Stepwise replacements in a nanobody against a stress-response A/B barrel protein

The target was a stress-response A/B barrel domain-containing protein from Bdelloidea.

Target sequence: MLRRAVNGAQSLRHVVLFKFKDTASPADVAKIEREFRALATVKVPQVRQFESGAHVGKENLNQGFTHAFLLTFDNEQDRDTYMAHDDHKAFVKLQQGIVDNKIVLAFWSK

Starting nanobody, numbered sequentially along the chain: QVQLQESGGGLVQPGGSLRLSCAASGFTSDNAFMSWVRQAPGEGREWVSDIVARNGMTFYADSVKGRFTIARDNVKNTLYLLMDSLKSDDTAVYYCARRDVKRGKLSSDYDHWGQGTQVTVSS

Predicted starting complex, target first:
């Protein structure tokens, strides 16, 4: 089955930046990465794309945020389904002991 | 049930290439990751790459990104790891593994492992 809307369609992007607690171990960070990947690529099929990575910038302008996660949705309904999903809520609860602060920015790609 | 069998390891010079294969049987293709994990002598296991069984999305550890490619042949039910630009640091036993993802639970453990195949990159 071919994908629809090769050009003219906009994607809804959902960017999450994490700043981890000073007490978070490398294993805690890896757990967040693994569980976010499972949430976005297996548990919630409405997520069209998922990318992530650790900060590699040289300018020290990241303000302590070290990890970025980019989710892509086809539409607002799919994003809303993700936000309301019980497994999303469980993942948010997991963050409370590990993540110090987060920034979430959502936008339509241009 | 699920059985995983790796092959394709060997001795290669730095800068060389190898293709690892993992034959899978008894496999259910629902909510799982198929993964490559490696273990160098005297070290713990290191995640290398994932592919999502249902939709084919791929993910790589920073140490191998741009050099390794995970792929799956659904007809042959075979997982591959194409390794290019090999370095001495890539020397390890490479395992094929499966991780089942369960809704309503946080699960990160691999539930099936192959026997491993040795990759040696000699300087």
């Amino acid at each position: 089955m071919l994908r629809r809307a090769v050009n003219g369609a906009q994607s809804l992007r959902h960017v999450v930046l994490f700043k981890f607690k000073d007490t978070a171990s490398p294993a805690d960070v890896a757990k967040i990465e693994r569980e976010f990947r499972a949430l976005a690529t297996v548990k919630v099929p409405q997520v069209r794309q998922f990318e992530s990575g650790a900060h590699v910038g040289k300018e020290n302008l990241n303000q302590g945020f070290t990890h970025a996660f980019l989710l892509t949705f086809d539409n607002e309904q799919d994003r809303d389904t993700y936000m309301a999903h019980d497994d999303h809520k469980a993942f948010v609860k997991l963050q409370q002991g590990i993540v110090d602060n987060k920034i979430v920015l959502a936008f339509w790609s241009k | 049930q699920v059985q995983l069998q790796e092959s394709g390891g060997g001795l290669v010079q730095p800068g060389g290439s190898l293709r690892l294969s993992c034959a899978a049987s008894g496999f259910t293709s629902d909510n799982a990751f198929m993964s490559w994990v490696r273990q160098a002598p005297g070290e713990g296991r290191e995640w290398v790459s994932d592919i999502v069984a249902r939709n084919g999305m791929t993910f790589y550890a920073d140490s191998v990104k741009g050099r390794f490619t995970i792929a799956r042949d659904n007809v042959k039910n075979t997982l591959y790891l194409l390794m290019d630009s090999l370095k001495s640091d890539d020397t390890a036993v490479y395992y094929c593994a499966r991780r089942d993802v369960k809704r309503g639970k946080l699960s990160s453990d691999y539930d099936h492992w192959g026997q491993g195949t040795q990759v040696t990159v000699s300087s």

All structures and binding outcomes described here were predicted by computation, and none was measured.

The first step combined R54I and N55L in CDR2, and predicted affinity decreased sharply. R54 had rested against target V42 and hydrogen-bonded to its backbone, while N55 had only grazed target T41. The variant could not be placed reliably. Isoleucine cannot make that side-chain hydrogen bond, which may have contributed. The starting design remained the template, the best design so far.

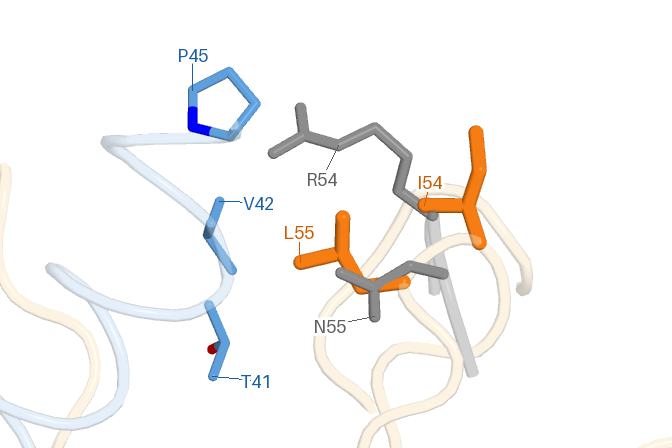
R54I and N55L laid onto the earlier pose near target T41, V42 and P45, with old side chains gray, new ones orange and target residues blue. Throughout, dashed lines are the polar contacts of just the one model drawn; the description keeps to bonds found in a majority of the models.

The replacement R103P in CDR3 was predicted to be very helpful and entered the template. Arginine had formed a hydrogen bond with target H85 and a salt bridge with D87, whereas proline scarcely reached D87. Nearby, the backbone of binder S107 gained a hydrogen bond to target E35. Proline restricts the backbone, so it may have favored a loop shape worth more than the lost bonds.

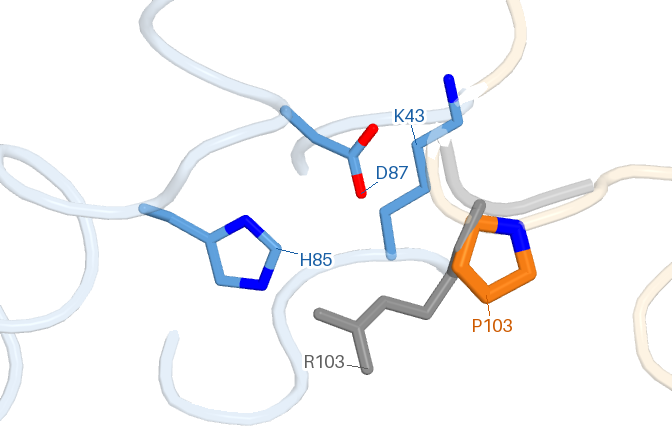
R103P beside target K43, H85 and D87.

Next, K102R lowered predicted affinity and was set aside. Both side chains are positive, and both only brushed target K43, so the contacts did not explain the decrease.

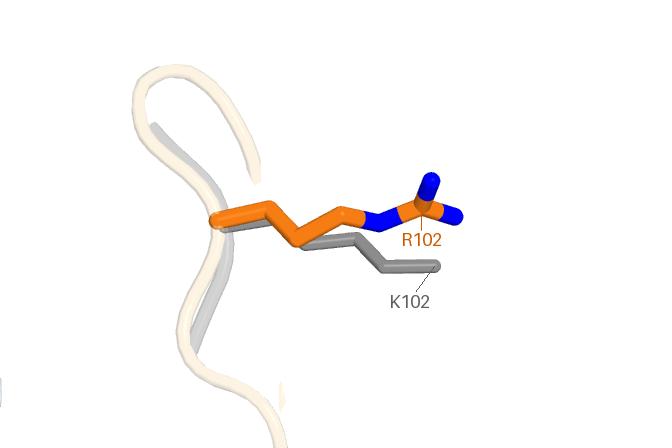
K102R, with no target residue near enough to be drawn.

With D50G and S108N, the nanobody was much less likely to bind, by the model, and no dependable pose emerged. D50 had formed a salt bridge with target R37, which glycine cannot do. S108 had touched target K31 and made backbone hydrogen bonds with R34 and E35. Either the lost charge or the bulkier asparagine could have been responsible, and neither was kept.

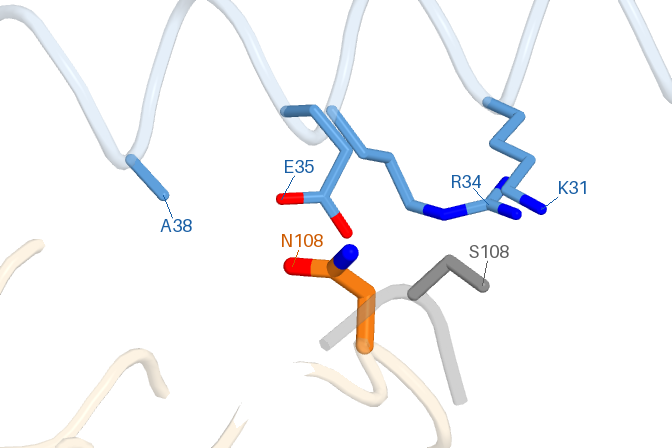
S108N laid onto the earlier pose near target K31, R34, E35 and A38.

V101H alone was predicted to be very harmful and was rejected. Valine had fitted against target A38, V42 and K43, and histidine kept only the latter two. The larger, more polar ring probably suited this small, largely nonpolar patch of helix poorly.

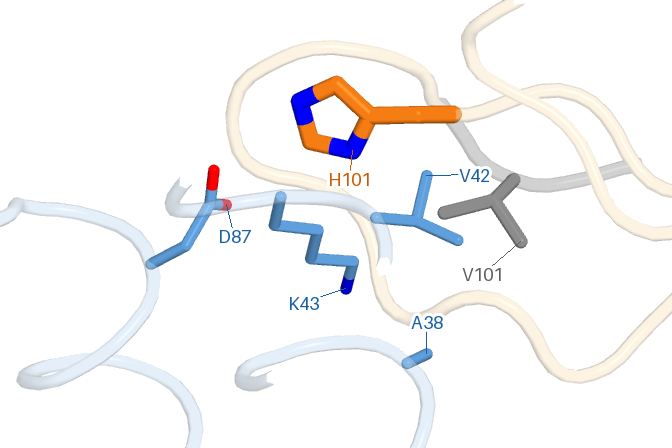
V101H with target A38, V42, K43 and D87.

The next step joined N31R, G104H and L106Q, and a large drop in predicted affinity left the template unchanged. Position 31 still met target V42, and the backbone at 104 still bonded to target D87. Leucine had lain against target E35 and L94, however, and glutamine only skimmed them and K43. Lost hydrophobic packing was a plausible cause, though it was not isolated.

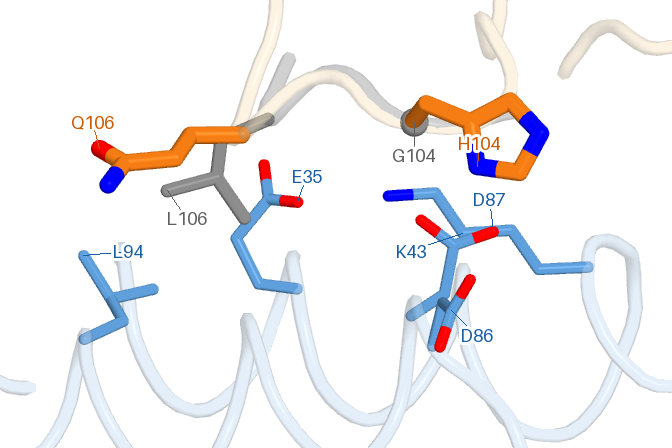
L106Q and G104H near target E35, K43, D87 and L94.

Together, M57R, K105G and L106P were predicted to be strongly harmful and were discarded. Position 57 traded packing against target T41 for a hydrogen bond to the backbone of F50. G105 kept the backbone bond to target K43 and added one to D87, while P106 still met target E35 and L94. Binder R99 also gained a salt bridge with target E35. Lost methionine packing or altered loop flexibility may have outweighed these added polar contacts.

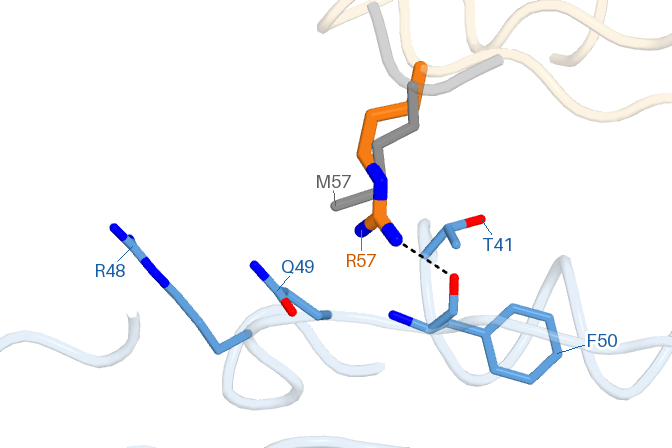
M57R beside target T41, R48, Q49 and F50.

Introducing F33E, L106Y and S108W made binding far less likely in the model, so the template stood. F33 had covered target R37, A38 and V42, while L106 and S108 had both adjoined target E35. No reliable pose was found, but a charge facing a nonpolar patch and two bulky rings in CDR3 were all possible liabilities.

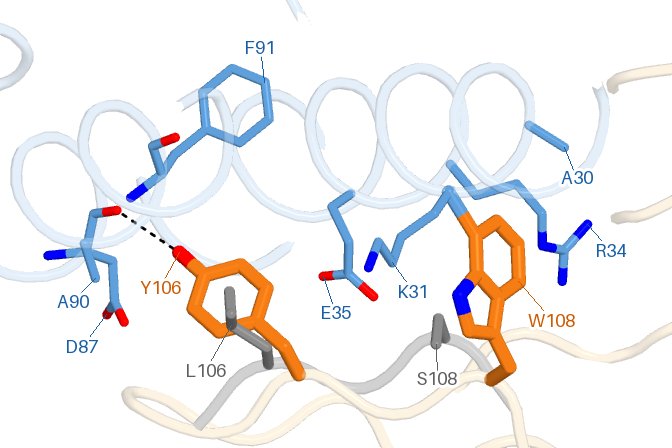
L106Y and S108W with target residues including K31, R34, E35 and A90.

The pair F33Y and F59K reduced predicted affinity greatly and was dropped. Both phenylalanines had contacted target R37, with F59 also reaching target T41 and F50. The variant's placement was uncertain. Lysine might have been repelled by R37, or the tyrosine hydroxyl poorly accommodated.

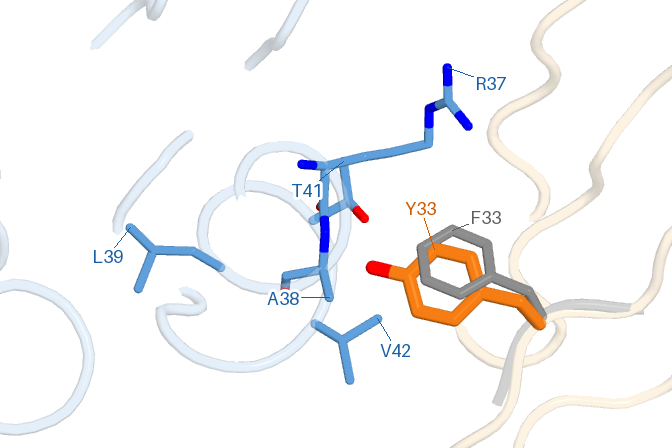
F33Y laid onto the earlier pose near target R37, A38, T41 and V42.

K105E was predicted to be harmless, leaving the design about level with the template, and was not adopted. The hydrogen bond to target K43 survived. Because it came from the binder's backbone, the reversal of side-chain charge presumably mattered little.

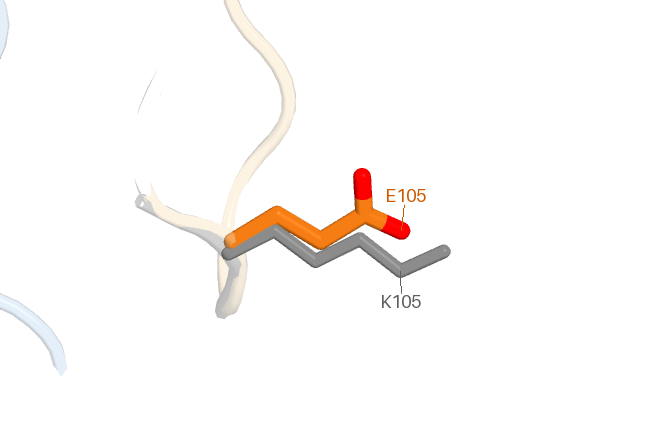
K105E, with no target residue within drawing range.

With F33I and S107N, predicted affinity increased, and the variant became the template. Isoleucine preserved the packing against target R37, A38 and V42, and asparagine preserved the backbone bond to target E35. Binder V52 newly met target T41. A smaller hydrophobic residue at 33 may have let CDR2 settle closer, although neither replacement was tested alone.

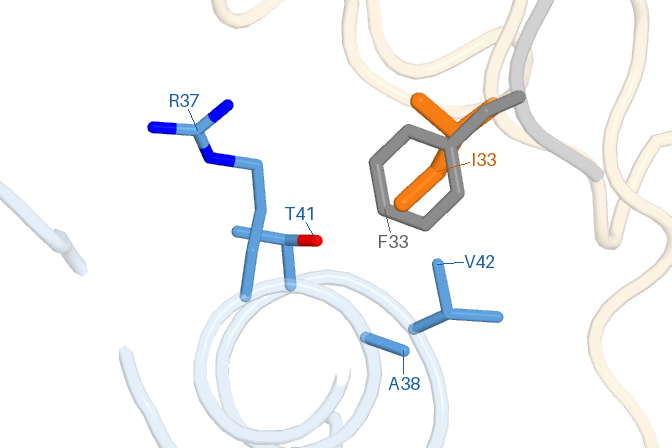
F33I against target R37, A38, T41 and V42.

D50E and V101L, each adding one carbon, were together predicted to be very harmful and were not retained. Glutamate kept the salt bridge with target R37, but leucine lost valine's contact with target K43. Binder V52 shifted from target T41 to V42, binder N31 left V42, and binder Y110 reached target R34. These shifts suggested that the longer side chains had displaced a close fit.

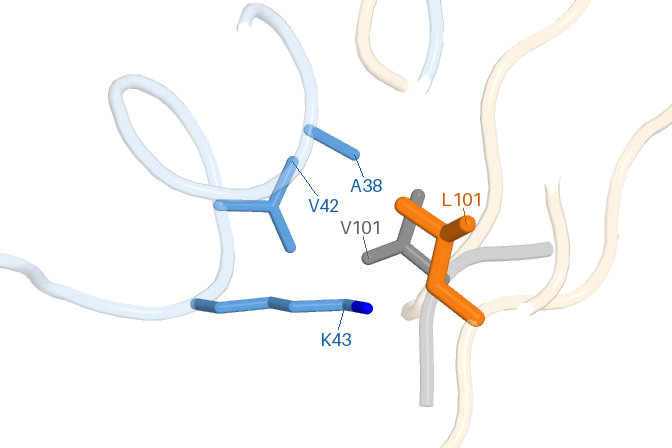
V101L beside target A38, V42 and K43.

K102S made the nanobody less likely to bind, by the model, and was rejected. Serine, like lysine, hardly touched target K43. However, binder V101, L106 and S108 lost packing against target K43, E35 and K31, respectively, so position 102 may have acted through the shape of CDR3.

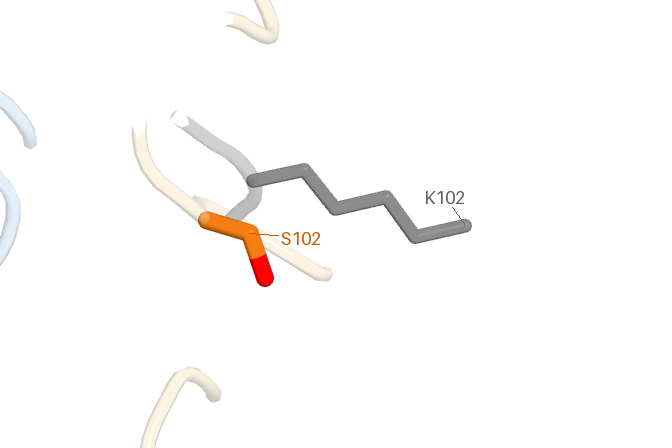
K102S, with no target residue close enough to appear.

The combination of A53V, K102R and K105E was predicted to be helpful and gave a new template. Position 53 had no stable target contact before or after, 102 still grazed target K43, and 105 kept its backbone bond to that residue. Binder R99 exchanged its packing and hydrogen bond with target R34 for a salt bridge with E35, and binder S108 left target K31. Since K102R alone had been unfavorable and K105E neutral on an earlier template, the gain could have reflected A53V, the combination or the changed background.

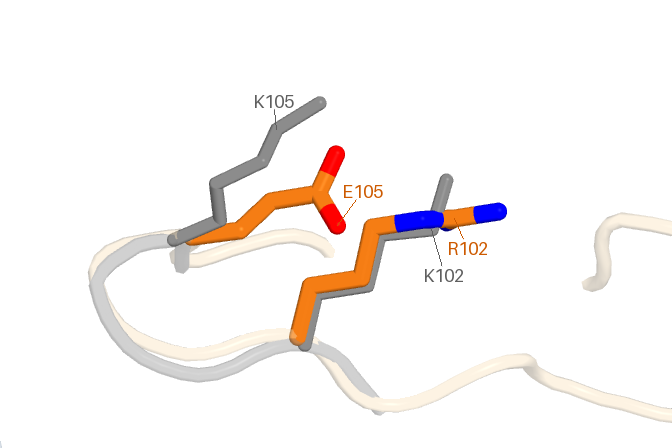
K105E and K102R, with no target residue near enough to be shown.

V53E with P103E decreased predicted affinity and was not carried forward. Position 53 still lacked a steady partner, but E103 put a negative charge near target D87, and binder L106 lost its packing against target E35. Repulsion and the loss of proline's rigidity were both plausible causes.

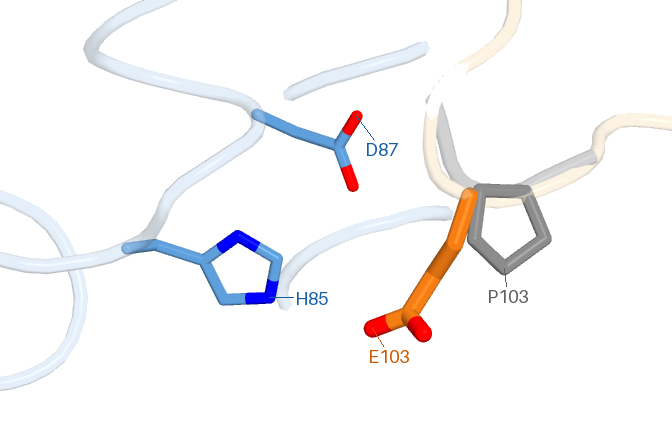
P103E near target H85 and D87.

After G56D, F59M and R102H, modelled binding was much less likely, and the template was kept. Methionine held target R37 and F50 but exchanged T41 for S52. Binder W47 lost target R37, although binder R54 gained a hydrogen bond to the backbone of target V42. Positions 56 and 102 made little or no contact either way. The aromatic ring may have organized the packing around R37, but its effect was not isolated.

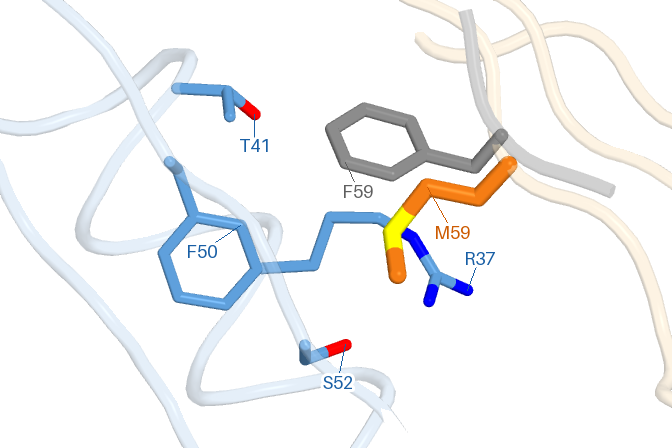
F59M with target R37, T41, F50 and S52.

I33P was predicted to be very harmful and was discarded. Isoleucine had pressed against target A38 and V42, whereas proline only brushed V42, and binder N31 lost that contact too. Proline probably left the patch uncovered and may have distorted CDR1.

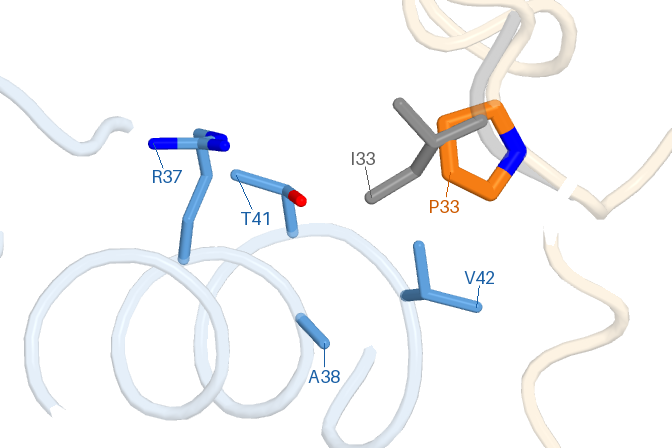
I33P near target R37, A38, T41 and V42.

The best design overall came from the fourteenth step and carried F33I, A53V, K102R, R103P, K105E and S107N. Its predicted affinity was far above that of the start, and its interface was modelled with confidence.

Final sequence: QVQLQESGGGLVQPGGSLRLSCAASGFTSDNAIMSWVRQAPGEGREWVSDIVVRNGMTFYADSVKGRFTIARDNVKNTLYLLMDSLKSDDTAVYYCARRDVRPGELNSDYDHWGQGTQVTVSS

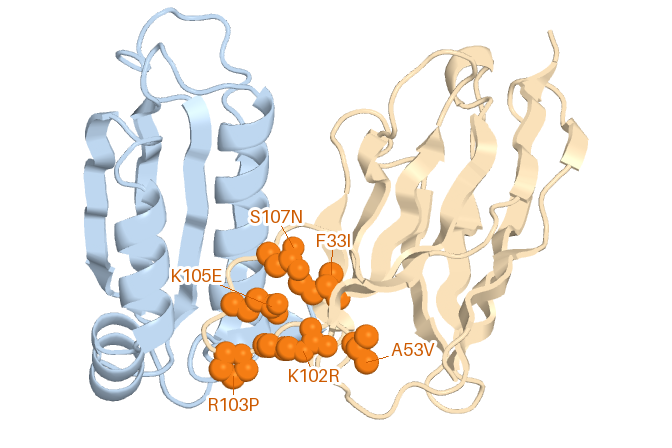
The final complex, with the target pale blue, the binder pale orange and side chains that differ from the start as orange spheres.

Overall, the predictions favored closely fitted hydrophobic side chains over the target's helical surface from R37 to K43. Binder I33 and V101 covered target A38 and V42, and binder V52, M57 and F59 met target T41. Target R37 was held by the short acidic D50 and the aromatic W47 and F59 of the binder. In CDR3, the favored arrangement had proline at 103, leucine at 106 against target E35 and L94, and R99 paired with target E35. Binder positions 104, 105, 107 and 108 hydrogen-bonded through the backbone, and 105 accepted either charge.

The predictions disfavored histidine at 101, proline at 33 and serine at 102 of the binder. With less certainty, because the replacements came in groups, they also argued against removing or lengthening D50, enlarging V101 to leucine, replacing R54, F59 or L106, and placing an acidic side chain beside target D87.